The target is an AbrB family transcriptional regulator from an unclassified Thermococcus.

Target sequence: METKEPLAKFHANINVKGQLVIPKKDREVLGLERDDVVEIIVRTIEREDSRLRILGSAYVVVKLSSRGLITIPEEIRKALNITPNTVLEVLVIGFHKFNELITEKGKTVLTQLNSRPFRIITPDEEEKLLKKSTAYYSYSISES

Starting nanobody, the binder (numbered sequentially, not by an antibody scheme): EVQLVESGGGLVQAGGSLRLSCVASGITISDNPTAWYRQPPGNERDWVATIIRGYTWYNDSVKGRFTVSRDNAKNTLYLQMNSLEPEDTATYYCWDQDEVIWGQGTLVTVSS

Computed backbone of the complex, before any changes:
């Protein structure tokens, strides 16, 4: 059975401008820097007793700004009723280094990403995105 | 306080040219604003072009016809639009990701 692990998973609230910080340790592990592009899944969640329920989910392509900030698009915030009081669960599922984006291949990649930079997604779409990410970025645990 | 002001829009016949400007005030001299978007009447905002550190990216629909450029000393982002078609009719916006603000927009109308 394939694992469906994101590259990073964290919780955050947006500020009044719709921005949130990718945690410094996650940025360090992934080598994320200013002007890199990240692909994320953003979930709104609700805690009900001892369980967590996903209320909504979106796929978002965003450029990393200074200080590790990314911006959740206004369209996504409206569709998922995200306010600064909403706790989000964020899954990093892909990234593209700036030095790769300026290459011939990278220009094609960024153009494709920017043509469909965000959308509301279903649970089935979320699973497919995670599966693709895991297949592309996966690593193995070695026994010694 | 950061403000973005677009200008240079207007009515032009198909095949014509326009140059849009976006002047930023209250912003650092860094790398913003970096992108142009457009919103056709009754439609969603659509990405047009991006410039970061002198490198450019274009939506396929405008590639070869539009050129984005930036004058960092003036905090001004430009969009040179050539070979305009009626499908280019839209309100054009510049975008500052760090301040998370849009300009107020400048209308471009391309008539046949």
């Amino acid at each position: 059975m394939e694992t469906k692990e994101p590259l990073a998973k964290f919780h955050a609230n947006i500020n009044v401008k719709g921005q949130l910080v990718i945690p410094k340790k996650d940025r360090e592990v992934l080598g994320l820097e200013r002007d890199d592009v990240v692909e994320i899944i953003v979930r709104t969640i609700e805690r009900e007793d001892s369980r967590l329920r996903i209320l909504g989910s979106a796929y978002v392509v965003v450029k990393l700004s200074s200080r590790g900030l990314i911006t959740i698009p206004e369209e996504i915030r409206k569709a998922l009723n995200i306010t600064p009081n909403t706790v989000l669960e964020v899954l990093v599922i892909g990234f593209h280094k700036f030095n790769e984006l300026i290459t011939e291949k990278g220009k094609t990649v960024l153009t494709q990403l920017n043509s469909r930079p965000f959308r509301i997604i279903t649970p089935d779409e979320e699973e497919k995105l995670l599966k693709k990410s895991t297949a592309y970025y996966s690593y193995s645990i070695s026994e010694s | 306080e950061v403000q973005l002001v677009e200008s240079g829009g207007g009515l032009v016949q198909a095949g014509g040219s326009l140059r849009l400007s976006c002047v930023a005030s209250g912003i650092t001299i860094s790398d913003n604003p970096t992108a142009w978007y457009r919103q056709p009447p009754g439609n969603e905002r659509d990405w047009v072009a991006t410039i970061i550190r002198g490198y450019t990216w274009y939506n396929d629909s405008v590639k070869g016809r539009f050129t984005v450029s930036r004058d960092n000393a003036k905090n001004t982002l430009y969009l040179q639009m050539n070979s305009l078609e009626p499908e280019d009719t839209a309100t054009y916006y510049c975008w500052d990701q760090d301040e998370v603000i849009w300009g107020q927009g400048t209308l471009v109308t391309v008539s046949s």

All structures and outcomes below are computed predictions, and none has been checked by experiment.

The first step changes the binder's Ile52 to Leu in CDR2, where isoleucine rests against the target's Lys63 and Phe98. The variant ranks worse, and the starting design remains the running best. Leucine keeps Phe98 but trades Lys63 for Asp35, while the binder's Asp60 picks up the target's Thr111. Since the two side chains are isomers, shape probably matters here as well as hydrophobicity.

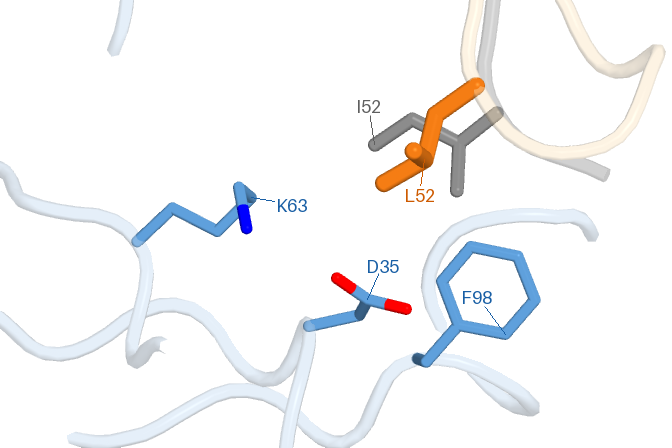
Ile52 to Leu beside Asp35, Lys63 and Phe98, with the old side chain gray, the new one orange and target residues blue. Throughout, dashed lines are the polar contacts of just the one model drawn; a bond that most other predictions lack is treated as absent in the text.

The next step combines Tyr55 to Arg and Tyr58 to Leu in CDR2 with Val100 to Ile in CDR3. On the target, Tyr55 covers Phe98 and Ile102, the backbone of Tyr58 hydrogen-bonds to Thr111, and Val100 meets Lys17, Gln19 and Thr71. The set is predicted to diminish binding sharply. No reliable arrangement of the chains emerges. Placing a charge on hydrophobic surface at position 55 is a plausible cause, but the effects cannot be separated.

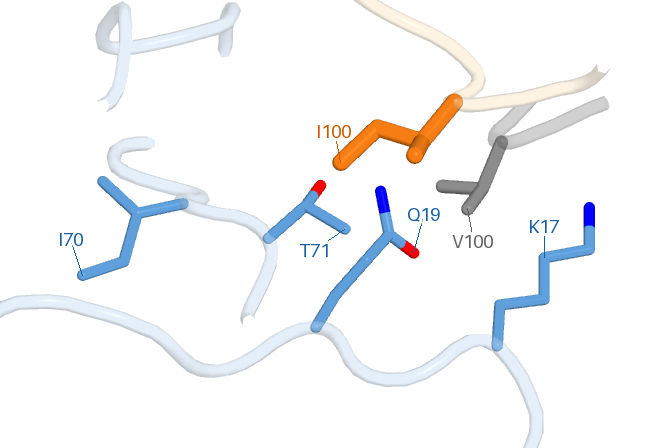
Val100 to Ile with the target's Lys17, Gln19, Ile70 and Thr71.

Val100 to Ala, made alone, shortens the side chain that lies against the target's Lys17, Gln19 and Thr71. This is predicted to boost binding, and the variant becomes the running best. Alanine retains only the Gln19 contact, so added packing does not explain the gain. A small residue may let CDR3 settle more easily against this polar surface.

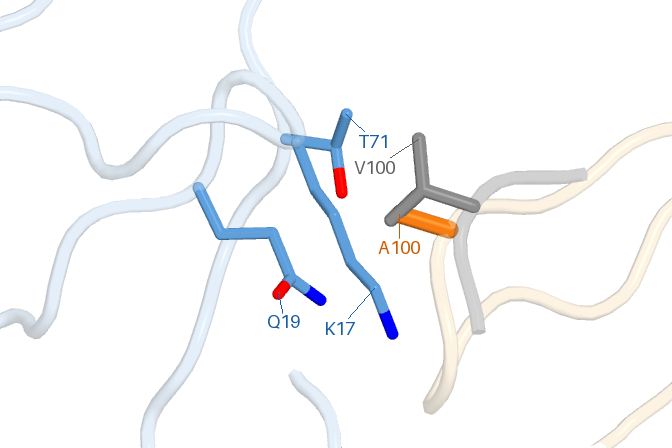
Val100 to Ala with the target's Lys17, Gln19 and Thr71.

Also in CDR3, Gln97 leans on the target's Lys63 and hydrogen-bonds to its backbone. Changing Gln97 to Arg ranks far worse and is dropped. The complex cannot be modelled with confidence. Arginine may be too long for that hydrogen bond, and it brings positive charge close to a lysine.

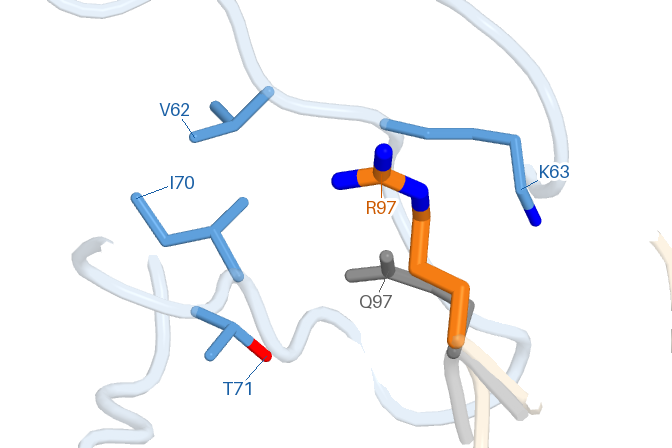
Gln97 to Arg with the target's Val62, Lys63, Ile70 and Thr71.

Ile52 to Phe puts a ring where isoleucine, in the running best, touches the target's Asp35, Lys63 and Phe98. The substitution is expected to hurt badly and is not kept. The binder's placement becomes uncertain, perhaps because a site that disfavors even leucine cannot accommodate a rigid ring.

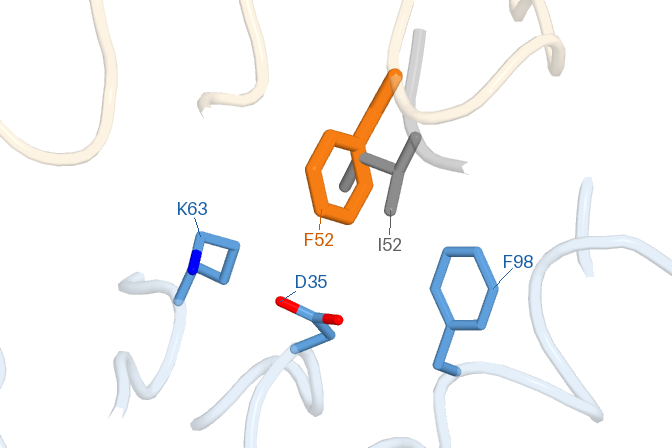
Ile52 to Phe with the target's Asp35, Lys63 and Phe98.

Another step joins Ile52 to Tyr, at that same site, with Asp98 to Gln and Ala100 to Asn in CDR3. The binder's Asp98 hydrogen-bonds through its backbone to the target's Gln19, which Ala100 also touches. The combination ranks far below the running best and yields no dependable structure. The ring at 52 is suspect, given the phenylalanine result, though either CDR3 change could contribute.

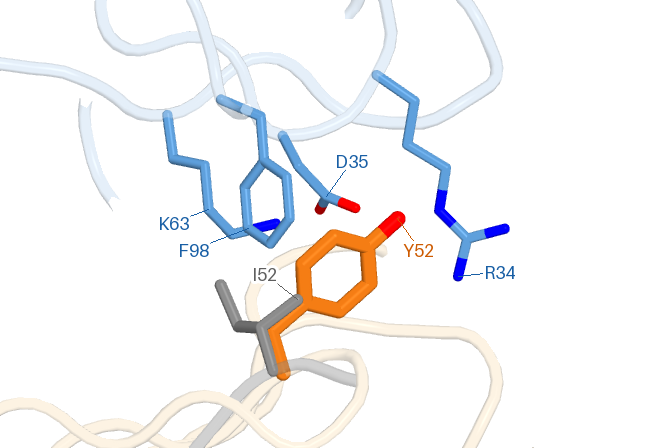
Ile52 to Tyr with the target's Arg34, Asp35, Lys63 and Phe98.

Glu99 in CDR3 holds the target's Lys17 through a salt bridge and a backbone hydrogen bond. Changing Glu99 to Ile is predicted to diminish binding greatly, so glutamate stays. The binder shifts, and isoleucine merely grazes Lys17 and Thr71. Ile52 also loses the target's Lys63, and Ala100 loses Gln19, suggesting that the charge pair helps position the whole binder.

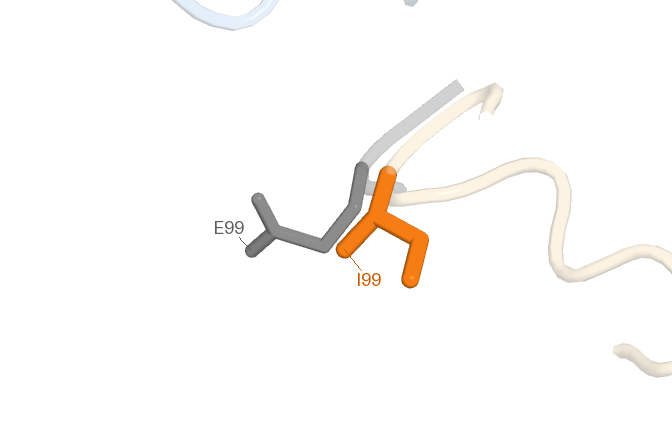
Glu99 to Ile, with no target residue near enough to be drawn.

Arg53 to Leu replaces a CDR2 residue that forms a salt bridge with the target's Asp35 and lies against Phe98. The variant ranks far worse and is set aside. It has no well-defined position on the target. Leucine could in principle pack against the ring, but it cannot pair with a carboxylate, which is the likely problem.

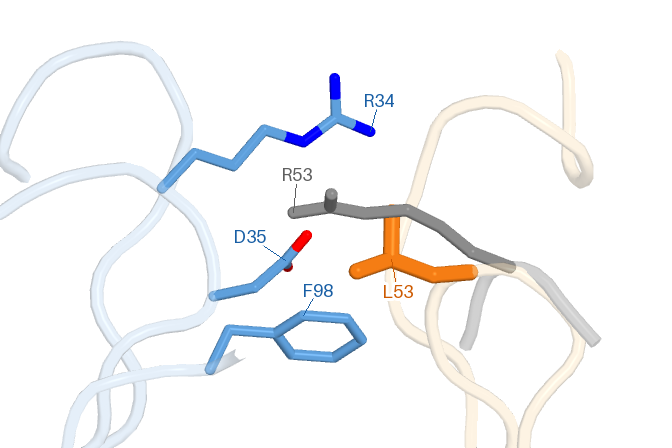
Arg53 to Leu with the target's Arg34, Asp35 and Phe98.

In CDR1, Asp31 to Ala removes the carboxylate that pairs with the target's Arg34. The design ranks about the same, and the running best keeps Asp31. Alanine makes no lasting contact, but the binder's Asp98 now pairs with Arg34, and Ala100 reaches the target's Lys17. These new contacts may offset the loss: a salt bridge in a model is not necessarily an essential one.

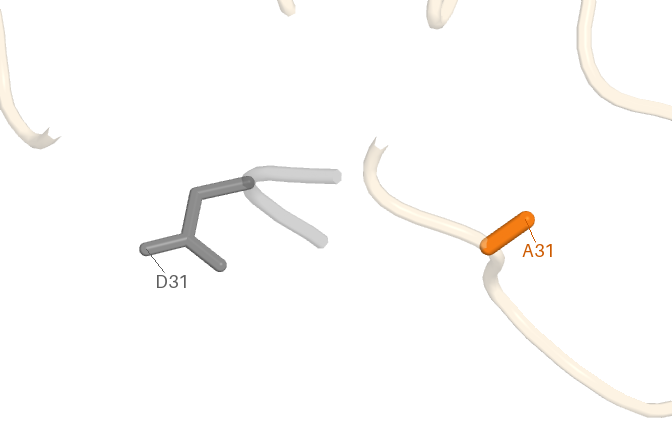
Asp31 to Ala, with no target residue close enough to appear.

Glu99 to Trp offers the target's Lys17 a large ring in place of its acidic partner. This is expected to hurt severely and is not adopted. Tryptophan does lie against Lys17, but without the salt bridge or backbone hydrogen bond. Elsewhere, the binder's Arg45 gains the target's Glu75 and Asp98 gains Lys63 and Thr71, while Asp31, Ile52 and Tyr58 lose Arg34, Lys63 and Thr111, respectively. As with isoleucine, removing the acid appears to unsettle distant contacts.

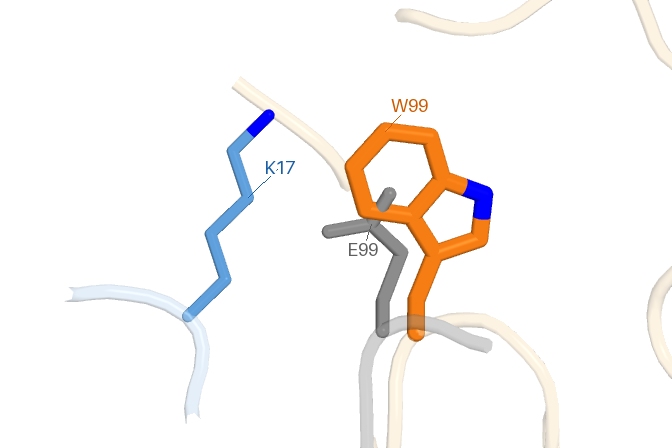
Glu99 to Trp with the target's Lys17.

The following step makes Arg53 to Gln, Thr56 to Val and Ala100 to Ile. Arg53 engages the target's Asp35 and Phe98, Thr56 in CDR2 brushes Lys107, and Ala100 touches Gln19. Together they rank far worse and are discarded. No trustworthy complex is obtained. Losing the charge at 53 and adding bulk at 100 both fit earlier results, but neither is isolated here.

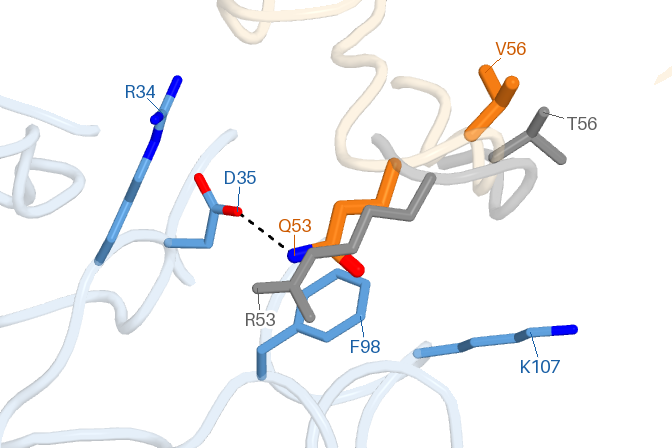
Arg53 to Gln and Thr56 to Val with the target's Arg34, Asp35, Phe98 and Lys107.

Ser30 to Gly, Trp57 to Phe and Gln97 to Asn then alter each CDR. Ser30 has no persistent target contact. Trp57 sits among the target's Phe98, Leu101, Ile102, Lys107 and Leu110 and hydrogen-bonds to the Leu101 backbone, while Gln97 holds Lys63. The set is expected to help, and all three substitutions enter the running best.

Phe57 covers the same helical patch without the hydrogen bond, Asn97 preserves both kinds of contact with Lys63, and Gly30 skims the target's Arg34, which loses its salt bridge to Asp31. Smaller residues of similar chemistry may fit more comfortably, but no single substitution can take the credit.

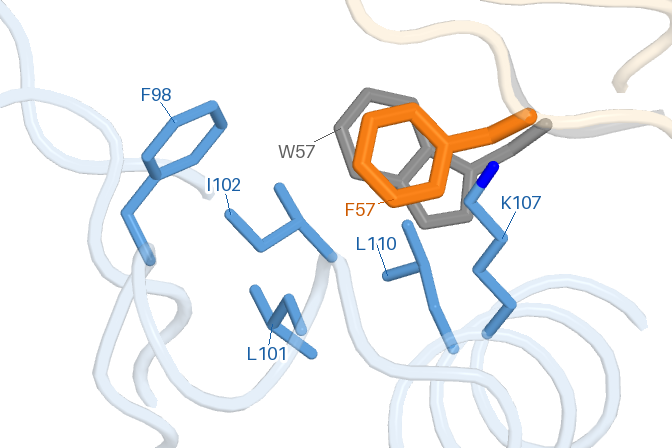
Trp57 to Phe with the target's Phe98, Leu101, Ile102, Lys107 and Leu110.

Tyr55 to Phe, Asn97 to Tyr and Asp98 to Thr come next. Tyr55 covers the target's Phe98 and Ile102, and Asn97 holds Lys63. The binder's Asp98 now rests on Ser65 and hydrogen-bonds to Gln19 and to both the backbone and side chain of Ser66. The group is predicted to diminish binding steeply and is not retained. With no reliable structure, disruption of the polar CDR3 network is only a guess, and the tyrosine hydroxyl at 55 could matter too.

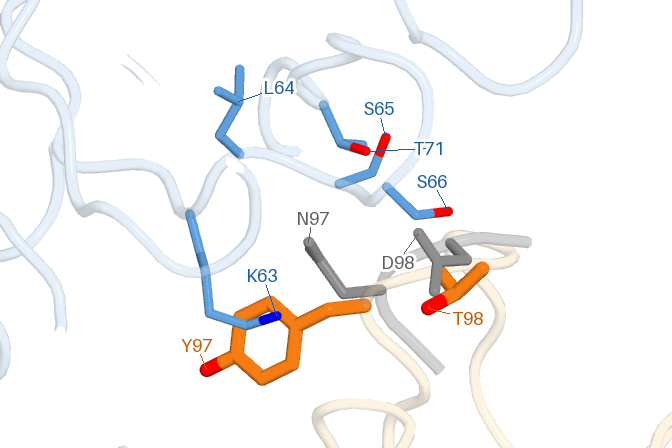
Asn97 to Tyr and Asp98 to Thr with the target's Lys63, Leu64, Ser65, Ser66 and Thr71.

Tyr55 to Asp exchanges the ring over the target's Phe98 and Ile102 for a short acid. It ranks far worse, so tyrosine remains. The model finds no convincing placement. Aspartate probably covers too little of this hydrophobic surface and pays a penalty for shedding water.

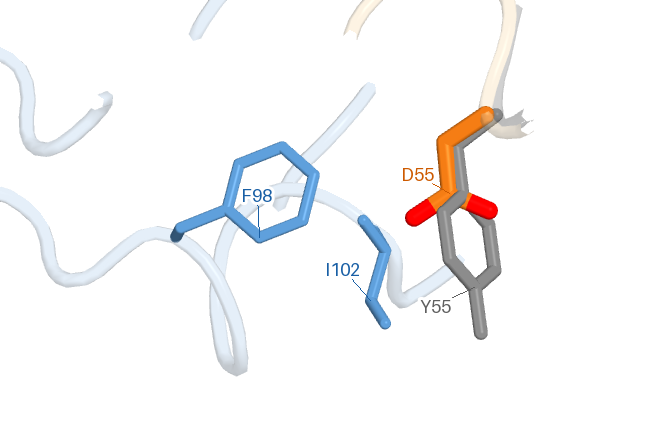
Tyr55 to Asp with the target's Phe98 and Ile102.

A further step groups Ile52 to Glu, Thr56 to Leu and Trp95 to Thr. Ile52 contacts the target's Asp35, Lys63 and Phe98, the Thr56 backbone now hydrogen-bonds to Lys107, and Trp95 in CDR3 rests on Thr71. These are expected to hurt greatly, and none is kept. The modelled interface is unreliable. Glutamate might be repelled by Asp35, and threonine offers far less surface than tryptophan, but the causes are entangled.

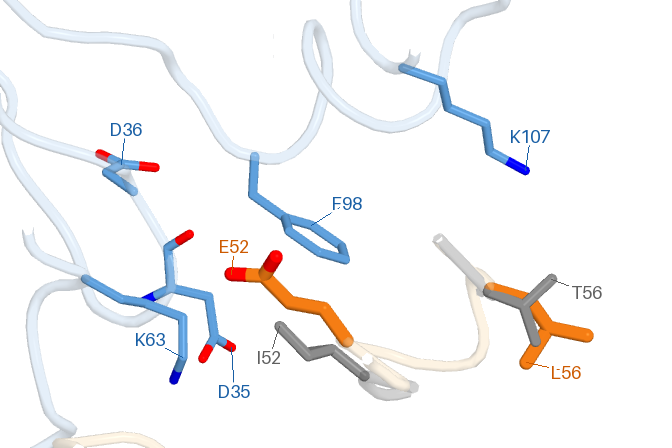
Ile52 to Glu and Thr56 to Leu with the target's Asp35, Asp36, Lys63, Phe98 and Lys107.

Ile29 to Leu changes a CDR1 residue that only brushes the target's Ser66. The variant ranks far worse and is left behind. Leucine has no stable target contact, the binder's Pro33 gains Lys63, and Asp98 loses its hydrogen bond to the Ser66 backbone. The direct contact seems too slight to explain this, so Ile29 may instead support the shape of the loops.

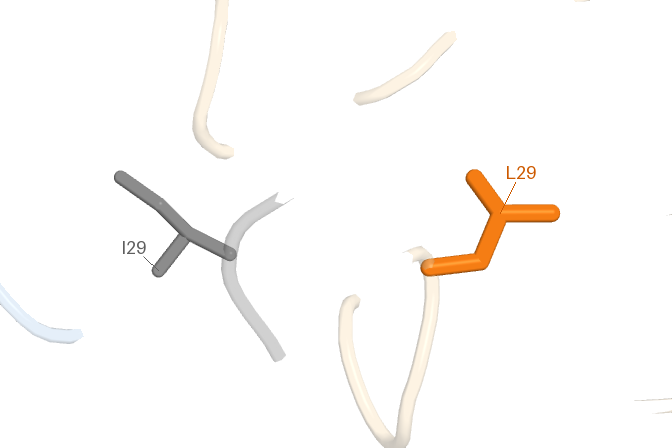
Ile29 to Leu, with no target residue within drawing range.

Ile29 to His is then combined with Phe57 to Asp and Tyr58 to Leu. Ile29 lies near the target's Ser66, Phe57 covers the patch around Leu101 and Leu110, and the Tyr58 backbone bonds to Thr111. A large drop in binding is predicted, and the running best stands. No credible complex results. An acid on the hydrophobic patch is a likely liability, although position 29 has already proved sensitive by itself.

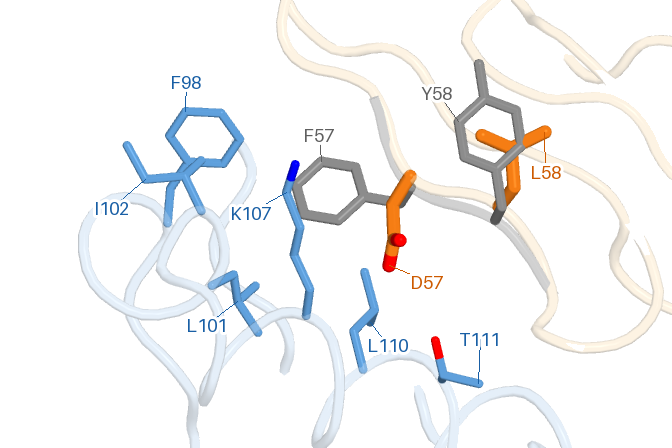
Phe57 to Asp and Tyr58 to Leu with the target's Phe98, Leu101, Ile102, Lys107, Leu110 and Thr111.

The best design overall carries Ser30 to Gly, Trp57 to Phe, Gln97 to Asn and Val100 to Ala. It ranks far better than the start, and its interface is predicted with confidence.

Final sequence: EVQLVESGGGLVQAGGSLRLSCVASGITIGDNPTAWYRQPPGNERDWVATIIRGYTFYNDSVKGRFTVSRDNAKNTLYLQMNSLEPEDTATYYCWDNDEAIWGQGTLVTVSS

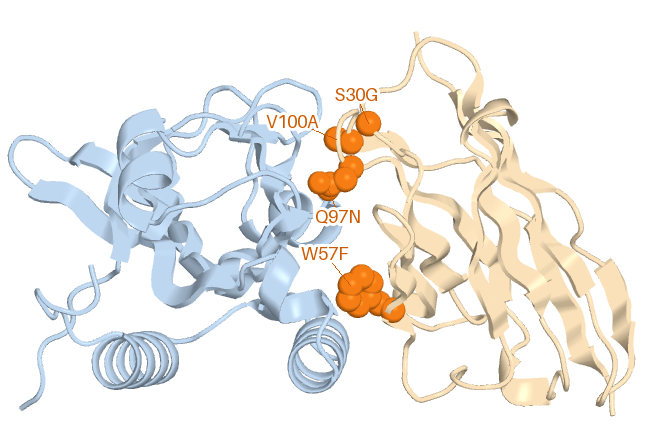
The final complex, with the target pale blue, the binder pale orange and the side chains that differ from the start as orange spheres.

Against this target, the predictions favor aromatic cover for the helical patch of Phe98, Leu101, Ile102 and Leu110, supplied by the binder's Tyr55 and Phe57. At its edge they favor isoleucine at binder position 52 and arginine at 53, paired with the target's Asp35. Framework Trp47 rests on the target's Thr111 and Asn114, while the backbones of Thr56 and Tyr58 bond to Lys107 and Thr111, although these binder residues are never varied alone.

In CDR3, the favored pattern is Trp95 against the target's Thr71, a compact amide at 97 for the Lys63 backbone, Asp98 beside Ser65 and Ser66, glutamate at 99 for Lys17, and a small residue at 100. The clearest support is for Glu99 and Ala100. In CDR1, Ile29 is worth preserving despite its slight contact, whereas the salt bridge from Asp31 appears dispensable.

The predictions argue against charged residues on the hydrophobic patch, rings or even leucine at 52, long or bulky side chains at 97, and removing the charge at 53 or 99.